The target was a class I SAM-dependent methyltransferase from Streptomyces, and the binder was a minibinder of 64 residues.

Target sequence: MADWDRAYAEGEGTGLRMVSNAELVGFRRLVRPVRGQVAVDAGCGLGIFSRQLWQLGYDVTGLDWSHQALVRARTATGERRLRYLEHDLEAGSPPGLEPSSVDLVVCRHSLAYLIDRAAFIDRVRGWLRPGGAMYVLTSVREKVPELWWPAGLTRAEIDGLGQGWDSVARCEPSRVGRTAGVVLRKDGAPAP

Starting binder, the first parent: MDLTYDEALDLFIKIIEKLNKNSDEDDEELDEEILEKFYEYIVRNNNFSRRERRVLLRYFFQFF

Predicted structure:
Amino acid sequence: MADWDRAYAEGEGTGLRMVSNAELVGFRRLVRPVRGQVAVDAGCGLGIFSRQLWQLGYDVTGLDWSHQALVRARTATGERRLRYLEHDLEAGSPPGLEPSSVDLVVCRHSLAYLIDRAAFIDRVRGWLRPGGAMYVLTSVREKVPELWWPAGLTRAEIDGLGQGWDSVARCEPSRVGRTAGVVLRKDGAPAP
Amino acid sequence: MDLTYDEALDLFIKIIEKLNKNSDEDDEELDEEILEKFYEYIVRNNNFSRRERRVLLRYFFQFF
């Protein structure tokens, strides 16, 4: 406790450090955000990336299991087109999310912790509109200390994310390859 | 003392806010010692449910 006595009195400021410029450059290049599009931040936590998506012009829903984290995420912002919903990603699709209604799903440091990653990714594919994308940011397990392995996907797992998707694009926002960004894209559906 | 999940989340937010306001760093020159101690506390503390621990660890990495 004494070692952590550096906290400020104000109690605001979640999201002060949004995302690195390197990540944003890669994200913008691969995702190509369009103002007014619909985004879901899956496993949003305290809303750091949800706020970034909102600043880029998205209509954003942040999903997280933790009620307590979302209380704090909401305190950091009261903006239009940015909302937070308590939802367990392992428990199916969130109530009220229409199939083929989302332009972008973000899994920023949230995918490695899922028990049934494949089932979740299948659900995400159902949420996405034709031409929609899934953005994954993850630590690369082989490039981080063992203490940090629970947060990362192996290189093989990362390379396999594109299976079943129409295109895969990659970036490495970290100088030493500790972090991998992957954009999985769904082509437009043929007319019925 | 043993923190509840809610208290640990508040402490984490305060640590992040303090580190963000130290404007001497351009790269990863953060006070990693404090963050490492917080991480070890989360991993070793028996006061959290398995899910609470997993969530706190995830949020730790989402900051970076």
């Amino acid at each position: 406790m004494a070692d952590w006595d550096r906290a400020y009195a104000e109690g605001e400021g979640t999201g002060l450090r949004m995302v690195s410029n390197a990540e944003l450059v890669g994200f913008r290049r691969l995702v190509r955000p369009v103002r007014g599009q619909v985004a879901v931040d899956a496993g949003c936590g305290l809303g750091i990336f949800s706020r970034q998506l909102w600043q880029l012009g998205y209509d954003v829903t942040g999903l997280d299991w933790s009620h307590q984290a979302l209380v704090r995420a909401r305190t950091a912002t009261g903006e239009r087109r940015l909302r937070y919903l308590e939802h367990d990603l392992e428990a199916g699709s969130p109530p009220g999310l229409e199939p083929s209604s989302v332009d972008l799903v973000v899994c920023r440091h949230s995918l490695a912790y899922l028990i049934d990653r494949a089932a979740f990714i299948d659900r995400v594919r159902g949420w996405l509109r034709p031409g929609g994308a899934m953005y994954v940011l993850t630590s690369v397990r082989e490039k981080v200390p063992e203490l940090w392995w629970p947060a990362g996907l192996t290189r093989a797992e990362i390379d396999g994310l594109g299976q079943g998707w129409d295109s895969v694009a990659r970036c490495e926002p970290s100088r030493v390859g500790r972090t991998a960004g992957v954009v999985l894209r769904k082509d437009g559906a043929p007319a019925p | 003392m043993d923190l509840t999940y809610d208290e640990a989340l508040d402490l984490f937010i305060k640590i992040i806010e303090k580190l963000n306001k130290n404007s001497d760093e351009d790269d990863e020159e953060l006070d990693e010692e404090i963050l490492e101690k917080f991480y070890e506390y989360i991993v070793r503390n028996n006061n959290f449910s398995r899910r609470e621990r997993r969530v706190l660890l995830r949020y730790f990495f989402q900051f970076f």

Nothing here was measured: the structures came from a prediction model, and the effect of each sequence change was inferred from how that model judged the interface.

## I34A

We began in the binder's second helix, where Ile34 became alanine. The model had not settled on a placement for the parent, so we could not say what Ile34 touched. In log form: I34A against the parent, predicted worse. The variant had no dependable placement either, so the contacts explained nothing. Alanine is much smaller than isoleucine and gives up nonpolar bulk, which may have mattered. The parent stayed as it was.

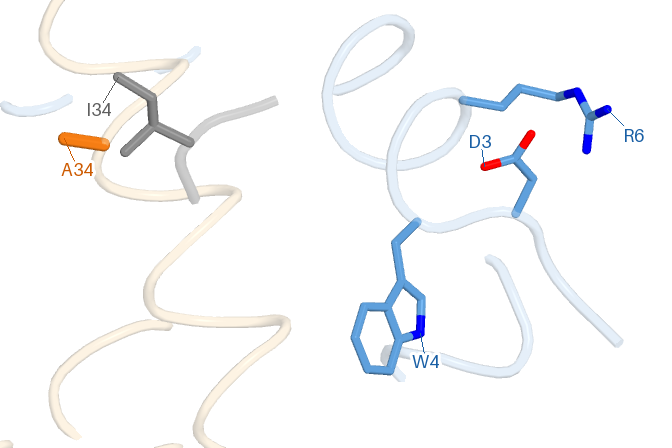
The I34A substitution, with the old side chain in gray, the new one in orange, and the target's Asp3, Trp4 and Arg6 in blue. Throughout, dashed lines are the polar contacts of just the one model drawn; the discussion ignores those that don't recur across predictions.

## Y59K

Next came Tyr59, in the third helix, replaced by lysine. The parent was still without a settled placement, so the tyrosine's partners were unknown. For this variant, binding to the target probably deteriorated, according to the model. No reliable contacts appeared for Lys59. The substitution exchanged a bulky, largely nonpolar ring for a positive charge, and that may have suited the site poorly. The parent was kept.

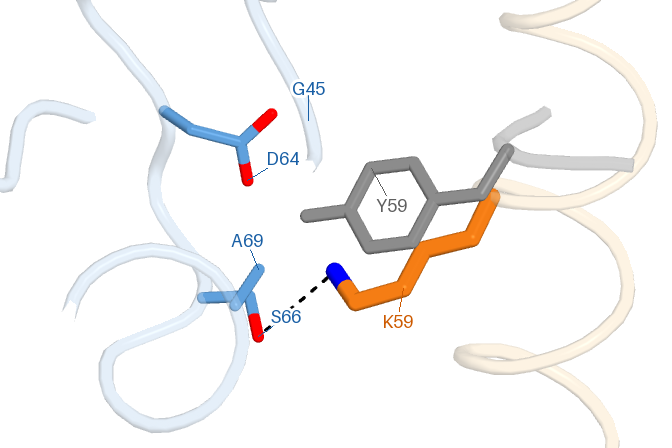
The Y59K substitution, drawn with the target's Gly45, Asp64, Ser66 and Ala69.

## Y5N

Then we moved to the first helix, where Tyr5 became asparagine. Again, the parent gave no trustworthy view of what the tyrosine did. Binding after Y5N was predicted to be worse than the parent's. The new residue's contacts were just as uncertain. Asparagine is smaller and has no aromatic ring, so lost bulk is a reasonable guess, though only that. The parent did not change.

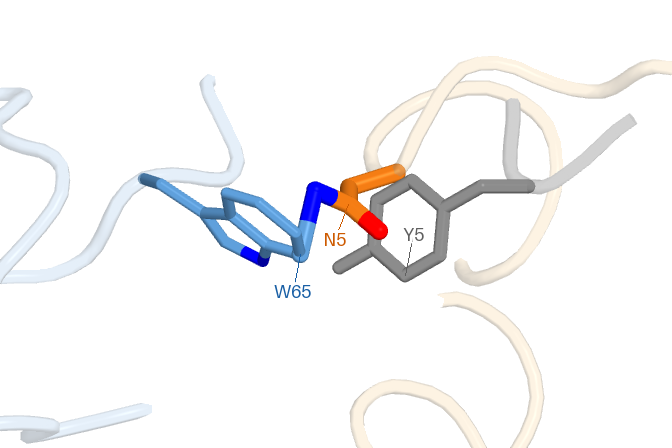
The Y5N substitution, with the old binder laid onto the new pose and the target's Trp65 shown.

## D6S

One residue along the same helix, Asp6 became serine. What Asp6 had touched was unknown, for the same reason as before. The flag on D6S read: possible affinity gain, as predicted. This time the model gave a usable placement. Ser6 hydrogen-bonded to the target's Arg72 through its side chain, and its backbone made another hydrogen bond to the same arginine. Serine's small polar side chain evidently could work there, but the contacts did not show why it beat aspartate, whose negative charge might also have suited an arginine. D6S was carried forward, and the variant became the parent.

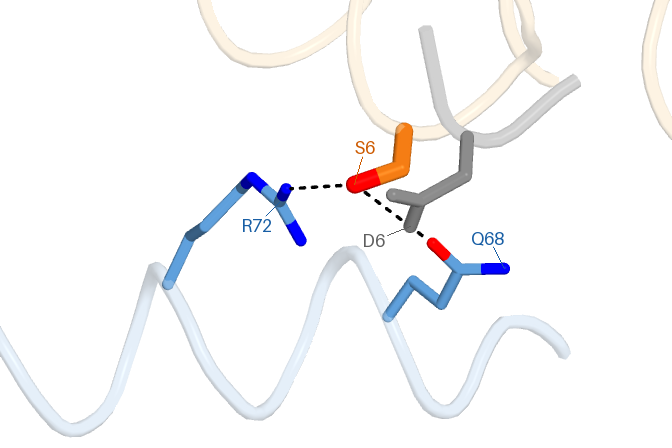
The D6S substitution, with the target's Gln68 and Arg72.

## L57M

With contacts now visible, we looked at Leu57 in the third helix. It made only a light contact with the target's Tyr113, and the substitution was methionine. Should L57M be made, the model expected recognition of the target to continue much as before. Met57 touched Tyr113 just as lightly. Elsewhere, the binder's Met1 lost its contact with the target's own Met1. Leucine and methionine are both nonpolar and similar in size, which probably explains the small effect. The substitution was not carried forward.

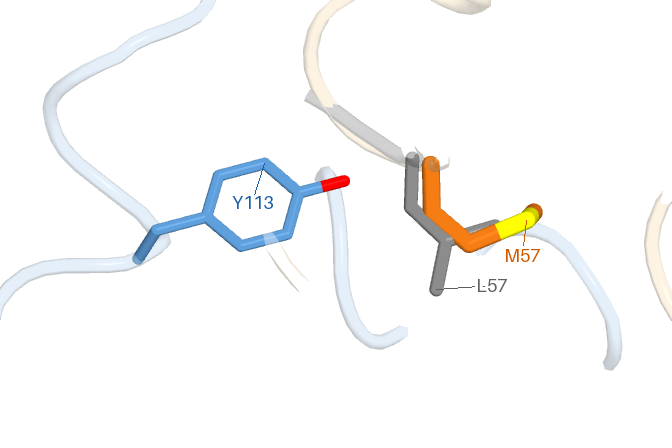
The L57M substitution beside the target's Tyr113.

## R51P

Near the start of the third helix, Arg51 lay against the target's Trp65 and formed a salt bridge with its Asp88. The substitution was proline. The R51P variant was one to drop: the model predicted much weaker binding. The placement itself became unreliable, so no contacts could be read for Pro51. Proline has no charge to offer Asp88, and it tends to disrupt helices, so either loss could have contributed. The parent stayed.

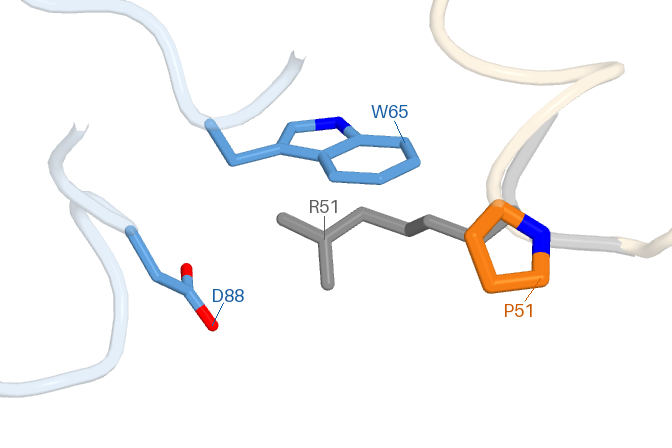
The R51P substitution, with the target's Trp65 and Asp88.

## L11I + K37F + Y59R + F63L

Here four substitutions came together. In the first helix, Leu11 lightly touched the target's Trp4. In the second, Lys37 had no steady partner on the target. In the third, Tyr59 sat against Gly45, Asp64 and Ala69 and hydrogen-bonded to Asp64, while Phe63 rested on Arg17. The log entry, this combination against the parent: predicted far worse. None of the four new residues had a dependable contact. Losing Tyr59's ring may have hurt, but nothing separated it from the other three changes. The parent was retained.

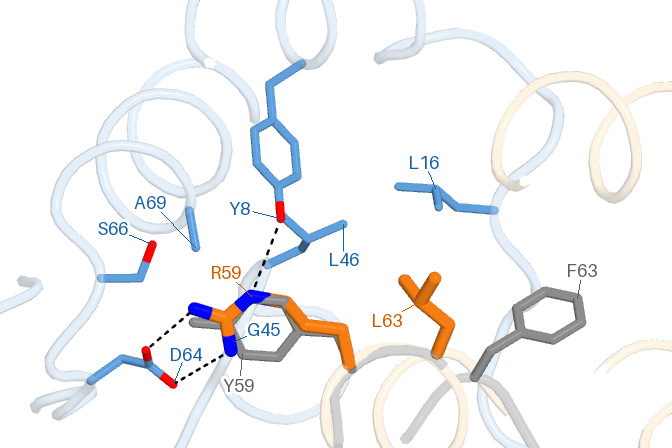
The Y59R and F63L substitutions, with the target's Tyr8, Leu16, Gly45, Leu46, Asp64, Ser66 and Ala69.

## V55E

Val55, also in the third helix, lay against the target's Trp65. It was replaced by glutamate. For the V55E variant, binding to the target probably improved, in the model's view. Glu55 kept the contact with Trp65, and the binder's Phe63 now reached the target's Leu46. Yet Glu55 also sat close to Asp64, which carries the same negative charge. That proximity should not help, so the contacts left the gain largely unexplained. V55E joined D6S in the new parent.

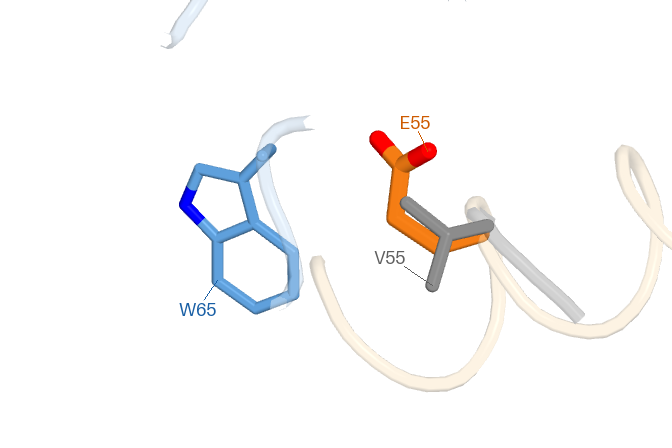
The V55E substitution against the target's Trp65.

## N20D + D26W + Y59N + F64E

Another set of four followed. Asn20, in the first helix, grazed the target's Leu16 and Arg17. Asp26, in the loop after it, formed a salt bridge with Arg175. Tyr59 held its place against Gly45, Asp64 and Ala69, with its hydrogen bond to Asp64, and Phe64, at the chain's end, lightly touched His109. Binding after these substitutions was predicted to be far worse than the parent's. The new residues had no trustworthy contacts. Tryptophan at 26 could not replace aspartate's charge, a plausible cost, but the set did not isolate it. The parent went on unchanged.

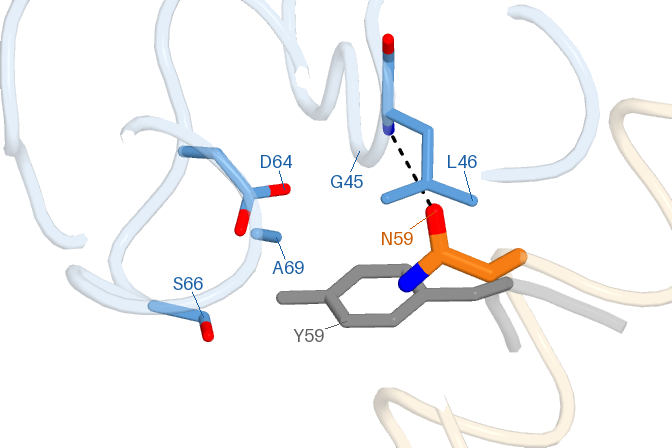
The Y59N substitution, with the target's Gly45, Leu46, Asp64, Ser66 and Ala69.

## R51K

We returned to Arg51, still against Trp65 and paired with Asp88, and tried lysine. The flag on R51K: possible affinity loss, again a prediction. Lys51 kept both the contact with Trp65 and the salt bridge, while Phe63 lost its contact with Leu46. So keeping the positive charge was not enough. Arginine's larger charged group may simply have suited the pair of partners better. The parent kept its arginine.

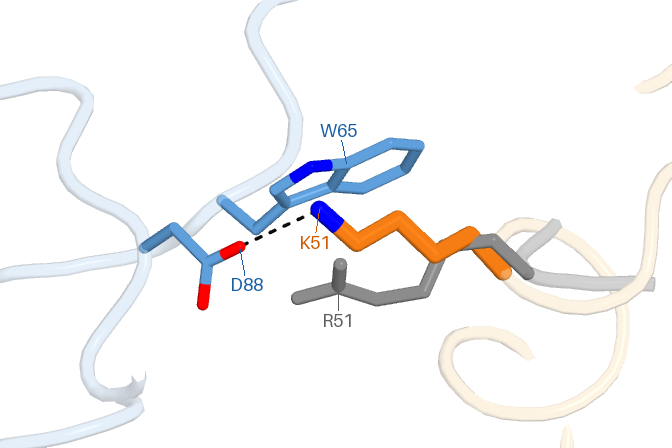
The R51K substitution, with the target's Trp65 and Asp88.

## R54L

Arg54, in the same helix, lay against the target's Tyr113, and its side chain hydrogen-bonded to that residue's backbone. The substitution was leucine. Should R54L be made, recognition of the target was expected to deteriorate. Leu54 kept only a slight contact with Tyr113. Leucine cannot make the side-chain hydrogen bond, and that was the likeliest cost. The substitution was left out of the parent.

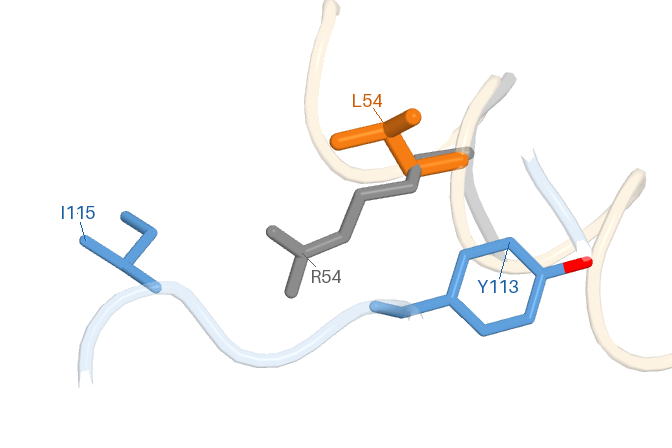
The R54L substitution, with the target's Tyr113 and Ile115.

## E36S + R54L + L57M + Y59I

This variant combined R54L and L57M with two further changes. Glu36, in the second helix, lay against the target's Leu147. Arg54 and Leu57 met Tyr113 as before, and Tyr59 still had its contacts with Gly45, Asp64 and Ala69. The combined variant was a keeper, predicted to bind better.

Ser36 hydrogen-bonded to Trp148, Leu54 now rested properly on Tyr113, Met57 still touched it lightly, and Ile59 met Leu46 and Ala69. Elsewhere, Asp31 gained a salt bridge with Arg17, and Glu32 and Tyr39 reached Trp148. In exchange, Ser6 lost its backbone hydrogen bond to Arg72, Phe12 its contact with Leu46, and Ile13 its contact with Arg72.

On the earlier parent, R54L alone had looked worse and L57M alone neutral. The gain may therefore have come from E36S, Y59I or the combination, and the trial could not say which. All four entered the parent.

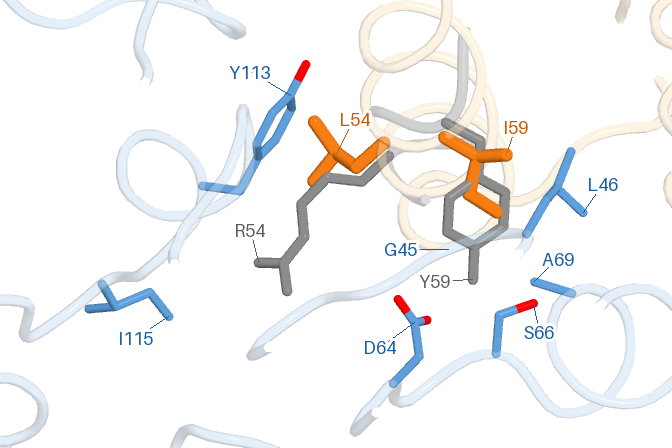
The Y59I and R54L substitutions, with the target's Gly45, Leu46, Asp64, Ser66, Ala69, Tyr113 and Ile115.

## Q62L

Gln62, late in the third helix, used its side chain to hydrogen-bond to the backbones of the target's Gly43 and Arg108. Its own backbone also hydrogen-bonded to Arg108. It became leucine. The log entry, Q62L against the parent: predicted far worse. Leu62 rested on Gly45 and kept only the bond from its own backbone. Arg58 also lost a backbone hydrogen bond to Tyr113, and Phe63 its contact with Leu16. A nonpolar side chain could not replace glutamine's hydrogen bonds, which probably accounted for much of the loss. Gln62 stayed.

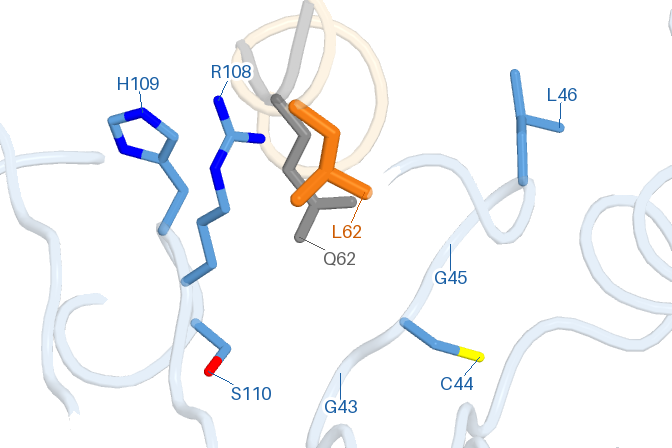
The Q62L substitution, with the target's Gly43, Cys44, Gly45, Leu46, Arg108, His109 and Ser110.

## E55I

Glu55 now hydrogen-bonded to the target's Trp65 and lay against both Trp65 and Ser66. The substitution was isoleucine. For the E55I variant, binding to the target probably deteriorated, by the model's estimate. Ile55 still lay against both residues, but without the hydrogen bond, a likely reason for the loss. Nearby, Ile59 exchanged Ala69 for Gly45, and Ser6 regained its backbone bond to Arg72. The parent kept glutamate.

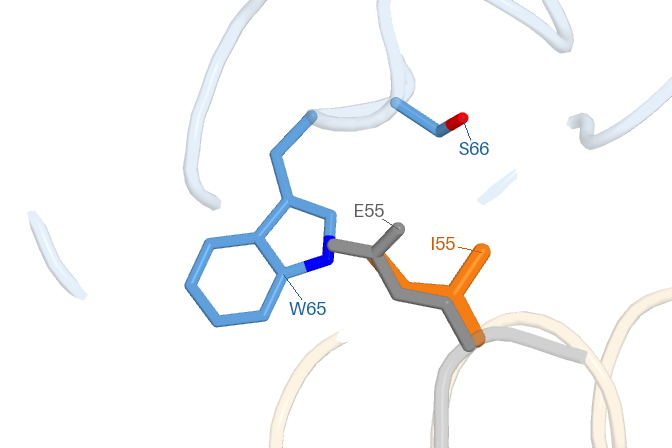
The E55I substitution, with the target's Trp65 and Ser66.

## F61I

Phe61, in the third helix, lay against the target's His109, Ser139, Trp148 and Ala151. It was replaced by isoleucine. Binding after F61I was predicted to be better than the parent's. Ile61 touched only His109 and Trp148, so the gain did not come from more contact at this position. Elsewhere, Glu28 formed a salt bridge with Arg178 and Met57 reached Pro150, while Ile59 lost Ala69. The new pairing of opposite charges may have helped. F61I was carried forward.

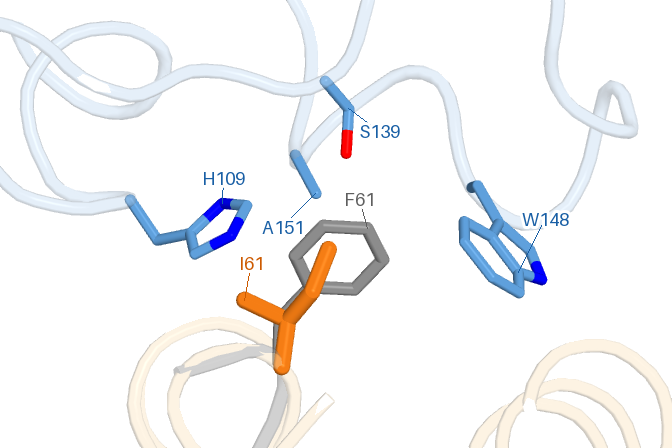
The F61I substitution, with the target's His109, Ser139, Trp148 and Ala151.

## Y41K

Last, Tyr41, in the second helix, had no steady contact with the target. It became lysine. The flag on Y41K: possible affinity loss, as computed. Lys41 did not reach the target either. Elsewhere, Tyr5 lost its hydrogen bond to Ser66, and Glu28 lost both its salt bridge with Arg178 and its hydrogen bond to the backbone of Arg175. Asn20 gained Arg17 and Ser36 lay against Trp148, but Glu55 again sat near the like-charged Asp64. These shifts accompanied the loss; the contacts did not show how position 41 caused them. The parent stood.

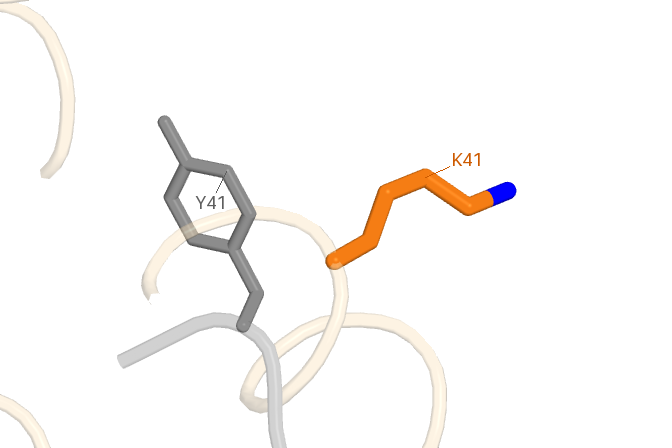
The Y41K substitution, where no target residue is close enough to be drawn.

## The overall best

The best design was the F61I variant. It carried D6S, E36S, R54L, L57M, V55E, Y59I and F61I, and was predicted to bind far better than the starting binder.

Final binder: MDLTYSEALDLFIKIIEKLNKNSDEDDEELDEEILSKFYEYIVRNNNFSRRERLELMRIFIQFF

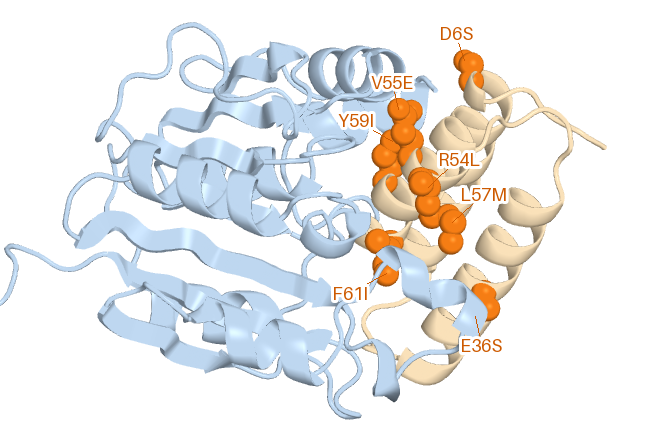
The whole final complex, with the target in pale blue, the binder in pale orange, and the side chains that differ from the start as orange spheres.

## What this target wants from a binder

The third helix carried much of the predicted interface. At 51, the predictions favored arginine, facing Trp65 and Asp88; lysine looked worse even with the same partners, and proline far worse. At 62, they favored glutamine, whose side chain reached the backbones of Gly43 and Arg108, over leucine. At 55, glutamate did better beside Trp65 than valine or isoleucine, despite Asp64 nearby.

Position 61 favored isoleucine over phenylalanine, so more bulk was not always better. At 59, lysine looked poor alone, and arginine and asparagine appeared only in losing combinations. Isoleucine there came with a winning set, so its own value remained unproven. Leucine at 54 was accepted in that set but not alone, and methionine at 57 was neutral when tested by itself.

On the first helix, the predictions favored serine at 6, near Arg72, and tyrosine at 5, which in the final model met Ser66 and Gln68. On the second, Glu28 paired with Arg178, while Glu32, Leu35, Ser36 and Tyr39 gathered around Trp148; of these, only position 36 was varied, and never alone. Ile34 and Tyr41 were also worth keeping, although neither showed a contact with the target in the final model.

So the predictions favor a positive arginine for Asp88, a hydrogen-bonding side chain for the exposed backbone at Gly43 and Arg108, negative charge near Arg178, and fitted nonpolar groups around Leu46 and Trp148. They advise against proline at 51, and against giving up glutamine at 62 for a purely nonpolar side chain.